Edits to a Nanobody Interface on a DNA Mimic Protein

The target is the DNA mimic protein DMP19 C-terminal domain-containing protein from Planococcaceae, numbered, like the binder, sequentially along the chain shown: MWKSIEIHKNQLATHQDRWNACIEAVTENSVPPDQGTPKTAWFAYSYFFEMESGGHEAYFYHLDQVIKEYGDERFLQDTEKALQTIGADQHAAIVRQYGKKIWDLYLQVEEQSKQEDYFYEKLAAADKSYYSCEPSLQEYLETFCEENYQNLMTVLDG
The starting nanobody is: QVQLQESGGGSVQAGGSLRLSCVASGSIFFIYSMDWYRQAPGKQRELVAGINIMGLTNYGDFVKGRFTISRDNAKNTVYLQMDSLKPEDTAVYYCAAKVKTRGGPLETYWGHGTQVTVSS

The two are predicted to dock like this:
């Protein structure tokens, strides 16, 4: 269940305030939501946070347990869908093109079976594609937050 | 600008427990991750446990369910509950955090470390 933060409307006066509030709203929730705007936010922001941290390697390394529990194909499809919903079609295409392939290679390298060079080759290609996108994922998320922040939190009239 | 302060270290008998805390302070926009590392004399620093901004956790293989990481985002604090301690857990334990400051990039900050000593 989505844990909705409570925030007074005087703390939402500027674009920066609303951006900060959207980050807080998502980060109070460690479990992927089932539906709606919270689901879109959770998957799109989770991808963004990991790409900010260390690219697709960080994404798969830090989320590997969630991906395994949720189901890798379902997780990647829901990430792709979230990105499409916010208009980030180029980013969604990267997940479609590279996601399952890199995840399968990540598991093979983790088990020390083979293909380490190929794994890093695919990571580099996917990361290059991501960082070359224009507009950036941050720009899409800023627009999404401006249009949807009231659906992610409980705004108090204070 | 950003400071990390560890606490809770000390000496304990084998089989005992300790709870470490690390508080982040300063100009913090958000904390992406908070992690615990340890370093014994003559050894490389190694990851003990980490927890990211979404509350997702990971542990070093040697932990084997004995330690639990948690965080309190409102207090910018991370905790490490250490149970079933062994003499080989003796080390300096360091808090590390990836922090975005206002107007700055995501950077890693380190605490000064806290000594944990486990005697037979």
């Amino acid at each position: 269940m989505w844990k909705s933060i409570e925030i007074h409307k005087n703390q939402l006066a500027t674009h920066q305030d609303r951006w900060n509030a959207c980050i807080e709203a998502v980060t109070e929730n460690s479990v992927p939501p089932d539906q709606g705007t919270p689901k879109t936010a959770w998957f799109a922001y989770s991808y963004f946070f990991e790409m900010e941290s260390g690219g697709h390697e960080a994404y798969f390394y830090h989320l590997d347990q969630v991906i395994k529990e949720y189901g890798d194909e379902r997780f990647l499809q829901d990430t792709e869908k979230a990105l499409q919903t916010i208009g980030a079609d180029q980013h969604a295409a990267i997940v479609r093109q590279y996601g399952k392939k890199i995840w399968d290679l990540y598991l093979q390298v983790e088990e020390q079976s083979k293909q380490e060079d190929y794994f890093y080759e695919k990571l580099a290609a996917a990361d290059k594609s991501y960082y070359s996108c224009e507009p950036s994922l941050q720009e899409y998320l800023e627009t999404f937050c401006e249009e949807n922040y009231q659906n992610l939190m409980t705004v108090l009239d204070g | 600008q950003v400071q990390l302060q560890e606490s809770g270290g000390g000496s304990v008998q084998a089989g005992g427990s300790l709870r470490l805390s690390c508080v982040a302070s300063g100009s913090i926009f958000f904390i992406y991750s908070m992690d615990w590392y340890r370093q014994a004399p003559g050894k490389q620093r190694e990851l003990v446990a980490g927890i990211n901004i979404m509350g997702l956790t990971n542990y070093g293989d040697f932990v084997k369910g004995r330690f639990t990481i948690s965080r309190d985002n409102a207090k910018n604090t991370v905790y490490l509950q250490m149970d079933s301690l062994k003499p080989e857990d003796t080390a300096v334990y360091y808090c590390a955090a990836k922090v975005k400051t206002r107007g700055g990039p995501l950077e890693t900050y380190w605490g000064h470390g806290t000594q944990v000593t486990v005697s037979s």
Structures and binding outcomes alike are computed, the outcomes by scoring interfaces that a model generated, and nothing here is measured.

Lysine in place of Met54 is worth a look, because it is predicted to impair binding to the target relative to the starting design. Met54 lies in the second binding loop (CDR2), where it packs against the target's Val26, Thr27, Trp42 and Phe49. With lysine the model settles on no reliable placement, so the new contacts cannot be read. A likely reason is that a charged side chain suits this largely nonpolar patch poorly. The starting design remains the running best.

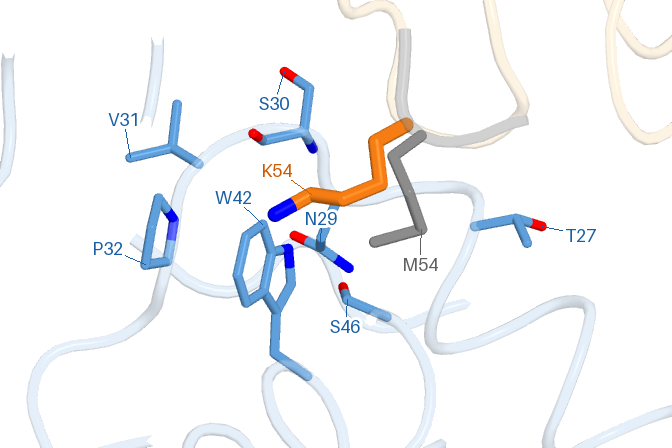
Lysine in place of Met54, laid onto the earlier design's pose, with the old side chain in gray, the new one in orange and target residues, including Thr27, Trp42 and Ser46, in blue. Dashes in these pictures mark polar contacts in a single prediction; the description keeps to bonds found in a majority of the models.

Serine in place of Ile53 in the binder likely gives a poorer binder than the running best. The neighbouring CDR2 residue Ile53 packs on Thr27 and Phe49 of the target. Again the variant yields no trustworthy pose, so the loss cannot be traced contact by contact. Serine is small and polar, and probably offers Phe49 too little nonpolar surface. Ile53 stays.

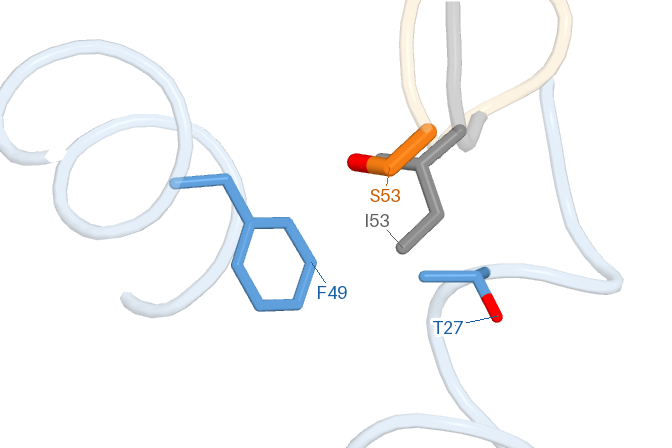
Serine in place of Ile53, shown with Thr27 and Phe49 of the target.

Carrying phenylalanine in place of Leu56, the binder is now predicted to bind the target far more readily. Leu56, also in CDR2, packs on the target's Leu63 and Val66; Phe56 packs instead on Tyr61 and His62. The whole pose shifts, and in CDR1, the first binding loop, Phe29 gains a backbone hydrogen bond to Trp19 and packing on Gln138, while Phe30 gains packing on Phe48. The broad aromatic ring plausibly suits the aromatic surface of Tyr61 and His62, though the shift may contribute as much. This variant becomes the running best.

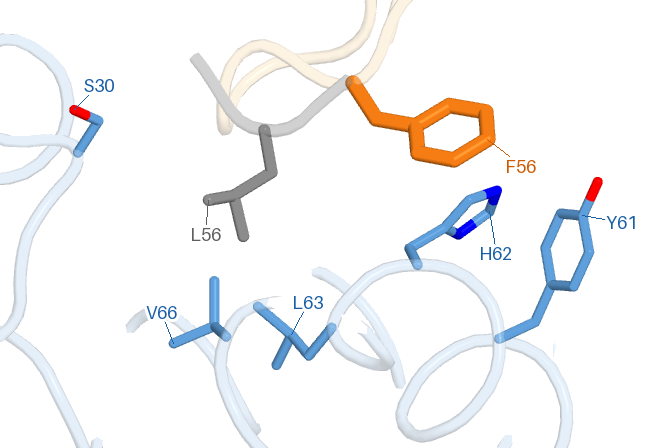
Phenylalanine in place of Leu56, shown with Ser30, Tyr61, His62, Leu63 and Val66 of the target.

With arginine in place of Ile28, the target is predicted to be engaged far worse than by the running best. Ile28, in CDR1, makes only marginal contact with Gln16 and Asn20 of the target, and Arg28 makes no lasting contact at all. The damage appears next door: the pose moves, and Phe29 loses its backbone hydrogen bond to Trp19 along with its packing on Trp19 and Gln138. A long, charged side chain may disturb the placement of this nonpolar loop. Ile28 is kept.

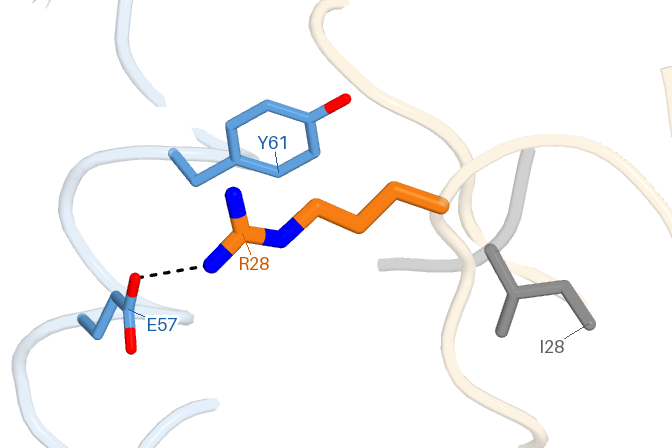
Arginine in place of Ile28, with the old binder laid onto the new pose, shown with Glu57 and Tyr61 of the target.

The thing to know about leucine in place of Met54, made together with aspartate in place of Asn58, is that the pair is predicted to strengthen the interaction with the target. In the running best, Met54 packs on Trp42, Ser46 and Phe49; Leu54 packs on Ser46, Glu50 and Leu63. Residue 58, in CDR2, has no stable target contact before or after. Elsewhere, Lys100 stops packing on Glu52 and Arg102 loses a hydrogen bond to Gln16. The contacts do not account for the gain, and the two edits cannot be credited separately. Both are carried forward.

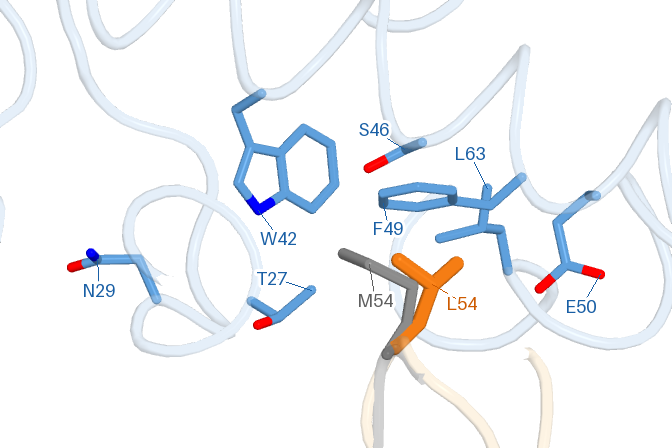
Leucine in place of Met54, shown with target residues including Trp42, Ser46, Phe49, Glu50 and Leu63.

Against the target, leucine in place of Tyr32 makes for a far worse binder, by prediction. Tyr32, in CDR1, packs on Phe49, Glu50 and Ser53 of the target and hydrogen-bonds to Glu50 and His62. Leu32 packs only on Phe49 and Glu52. Leucine is nonpolar and cannot replace the hydrogen bonds, which probably matters beside these polar partners. Small rearrangements at Phe30, Leu54 and Phe56 do not make up for it. Tyr32 remains.

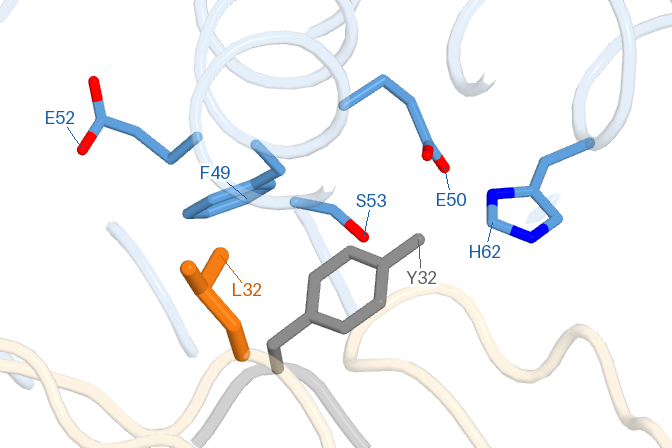
Leucine in place of Tyr32, shown with Phe49, Glu50, Glu52, Ser53 and His62 of the target.

Phenylalanine in place of Tyr32 is worth a look, because it is predicted to impair binding to the target severely. Phe32 still packs on Phe49, Glu50 and Ser53, and adds His62, but both hydrogen bonds are gone. Since the ring and its packing survive, the tyrosine hydroxyl appears to be what is missed, although Leu54 also gives up its packing on Glu50 and Leu63. The running best is unchanged.

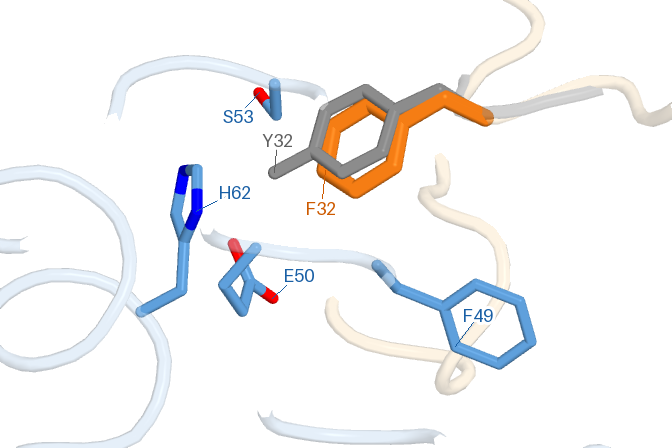
Phenylalanine in place of Tyr32, shown with Phe49, Glu50, Ser53 and His62 of the target.

Histidine in place of Asn52 in the binder is likely a better binder than the running best. Asn52, in CDR2, hydrogen-bonds to the target's Glu50; His52 keeps that bond and also packs on His62. Phe56 now packs on Leu63 and Val66, while Leu54 loses its contacts with Ser46, Glu50 and Leu63. Histidine plausibly helps by joining a polar group to a flat ring in one side chain. It enters the running best.

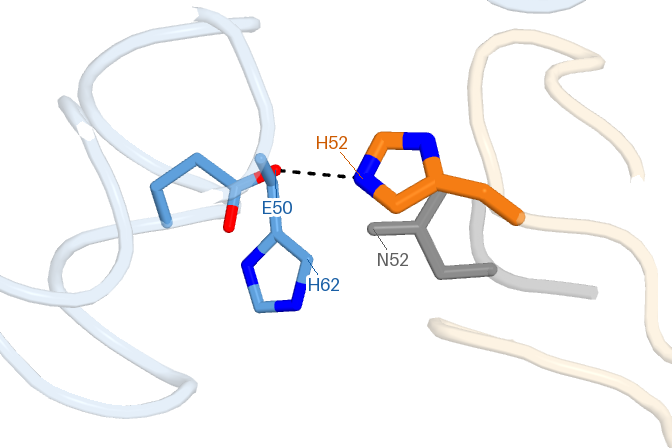
Histidine in place of Asn52, shown with Glu50 and His62 of the target.

With phenylalanine in place of Leu54, the binder is predicted to bind the target about as before. Leu54 now packs on Phe49 alone, whereas Phe54 reaches Val26, Thr27, Ser30, Trp42, Ser46 and Phe49. Phe56, however, loses its packing on Leu63. The wider contact may be offset by that loss or by costs the contacts do not show. Leu54 is retained.

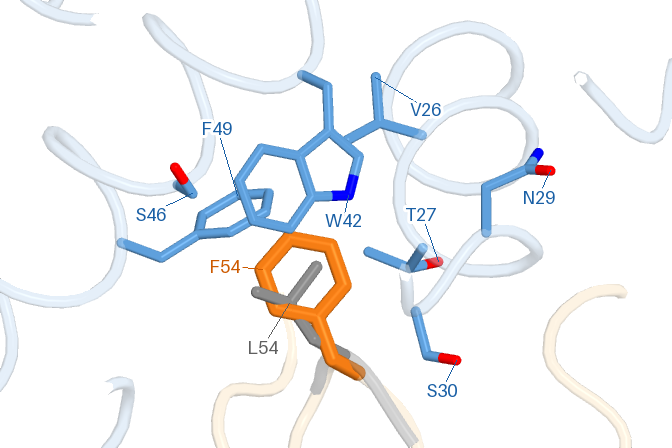
Phenylalanine in place of Leu54, shown with target residues including Val26, Thr27, Trp42, Ser46 and Phe49.

With asparagine in place of Tyr32, the target is predicted to be engaged far worse than by the running best. There, Tyr32 packs on Phe49, Glu50 and Ser53 and hydrogen-bonds to Glu50, Ser53 and His62. Asn32 keeps only the hydrogen bond to Ser53, and Phe29 stops packing on Phe48. Asparagine is polar but short and has no ring, so it likely covers too little of this surface. Tyr32 stands.

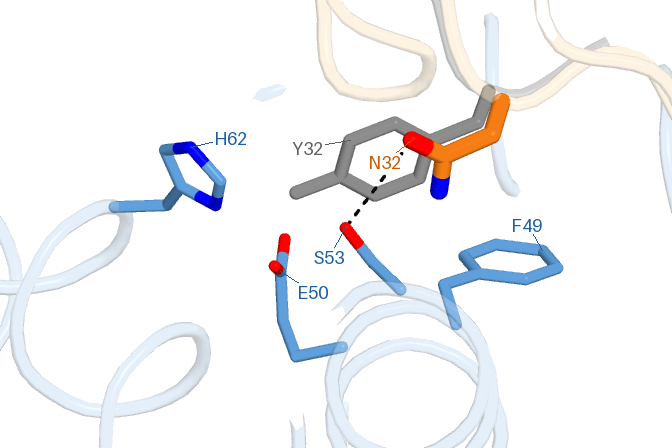
Asparagine in place of Tyr32, shown with Phe49, Glu50, Ser53 and His62 of the target.

The thing to know about serine in place of His52 is that it is predicted to weaken the interaction with the target greatly. The hydrogen bond to Glu50 and the packing on His62 both vanish, and Ser52 makes no lasting contact. Two framework residues suffer too: Arg71 loses its hydrogen bond to the backbone of Thr27, and Asn73 loses one to Glu28. Serine is probably too small to fill histidine's role. His52 is kept.

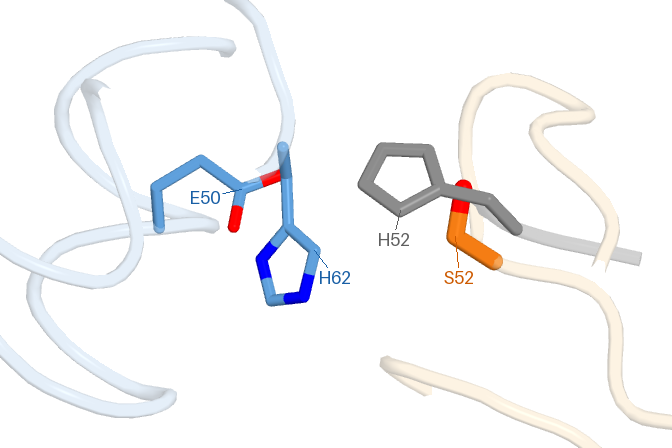
Serine in place of His52, shown with Glu50 and His62 of the target.

Against the target, tyrosine in place of Phe29 makes for an essentially unchanged binder, by prediction. Phe29 packs on Trp19, Phe48, Gln138 and Glu142, and its backbone hydrogen-bonds to Trp19. Tyr29 keeps the backbone bond and the packing on Trp19 and Gln138, loses Phe48, and hydrogen-bonds to Glu142. The new polar contact may simply balance the lost packing. Phe29 stays in the running best.

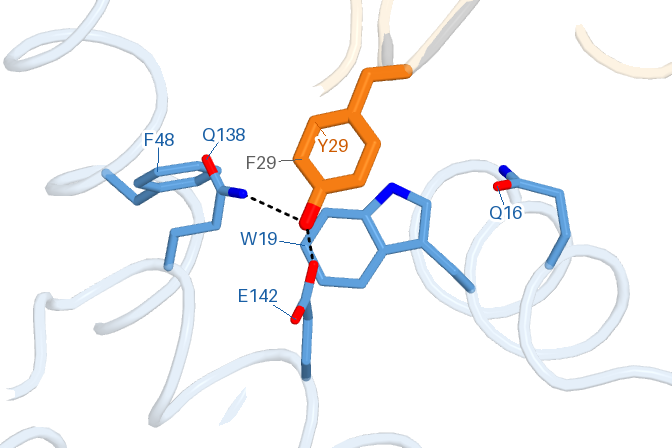
Tyrosine in place of Phe29, shown with Gln16, Trp19, Phe48, Gln138 and Glu142 of the target.

Asparagine in place of His52, together with leucine in place of Phe56, is worth a look, because the pair is predicted to impair binding to the target severely. Asn52 has only a glancing contact with His62 and no hydrogen bond to Glu50. Leu56 packs on His62 rather than on Leu63 and Val66. Leu54 gains packing on His62 and Leu63, evidently without compensating. Losing two aromatic rings is a plausible cause, but the edits' shares cannot be separated here. Neither is adopted.

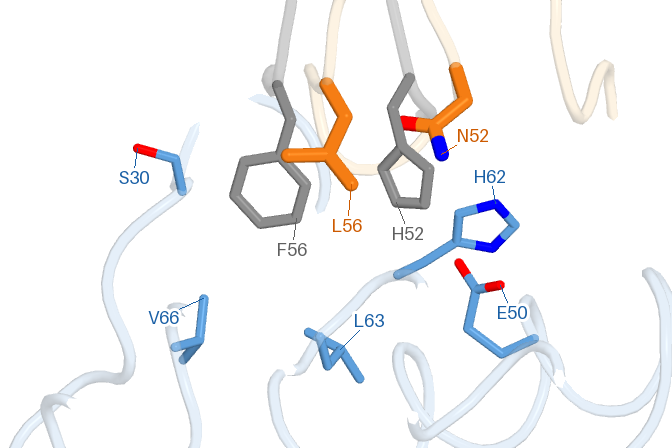
Leucine in place of Phe56 and asparagine in place of His52, shown with Ser30, Glu50, His62, Leu63 and Val66 of the target.

Tyrosine in place of Leu106 in the binder is likely a far poorer binder than the running best. Leu106, in CDR3, the third binding loop, packs on Ser53 of the target, and so does Tyr106. Elsewhere, Phe29 loses packing on Phe48 and Lys100 loses packing on Glu52. The contact at the edited position does not explain so large a drop; the bulkier side chain may disturb its surroundings. Leu106 is retained.

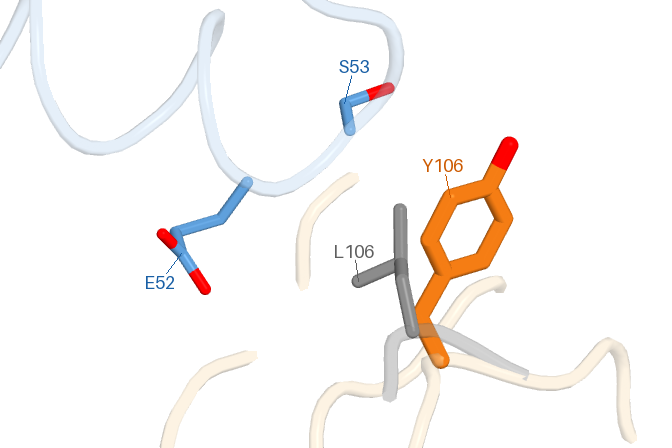
Tyrosine in place of Leu106, shown with Glu52 and Ser53 of the target.

Carrying glutamine in place of Tyr32, the binder is now predicted to bind the target less readily. Gln32 keeps a hydrogen bond to Glu50 and packing on Ser53, but loses contact with Phe49 and His62, and the salt bridge from Lys100 to Glu52 disappears as well. Glutamine is polar but lacks the aromatic ring, which probably leaves Phe49 poorly covered. The running best is unchanged.

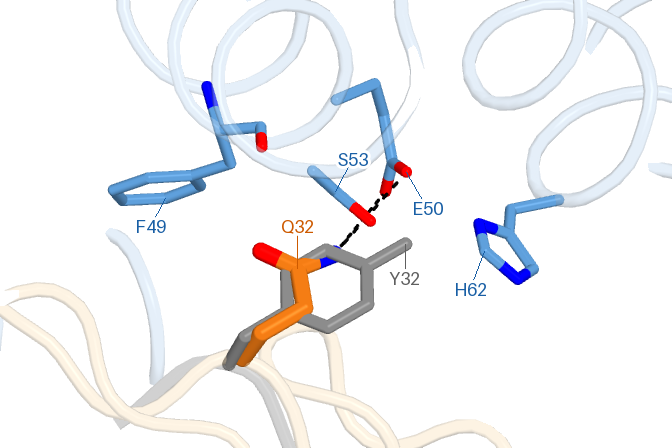
Glutamine in place of Tyr32, shown with Phe49, Glu50, Ser53 and His62 of the target.

The overall best is therefore the design with His52, Leu54, Phe56 and Asp58, predicted to bind far better than the starting one: QVQLQESGGGSVQAGGSLRLSCVASGSIFFIYSMDWYRQAPGKQRELVAGIHILGFTDYGDFVKGRFTISRDNAKNTVYLQMDSLKPEDTAVYYCAAKVKTRGGPLETYWGHGTQVTVSS

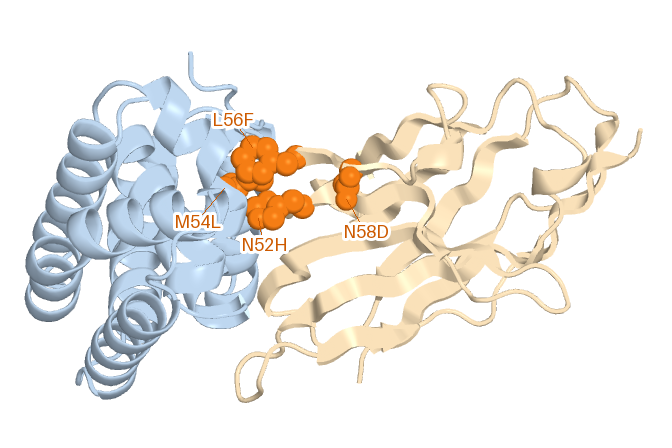
The whole final complex, with the target in pale blue, the binder in pale orange and the side chains that differ from the start as orange spheres.

For this target, the predictions favor a binder that joins nonpolar and aromatic packing to well-placed polar contacts. Position 32 wants tyrosine, whose ring and hydroxyl both seem to count, since leucine, phenylalanine, asparagine and glutamine all fall short. Position 52 favors histidine, which reaches Glu50 and His62; serine is far too little. Position 56 favors phenylalanine over leucine, most clearly in the early single edit. Position 54 calls for a nonpolar side chain, with leucine and phenylalanine about equal and lysine best avoided; leucine's advantage over methionine remains tied to the edit at 58. Position 53 favors isoleucine over serine, and position 29 accepts phenylalanine or tyrosine. Arginine at 28 and tyrosine at 106 are to be avoided. Finally, the modelled salt bridges from Lys100 to Glu52 and from Arg102 to Glu142 suggest that basic side chains suit the target's acidic edge, though neither position is tested directly.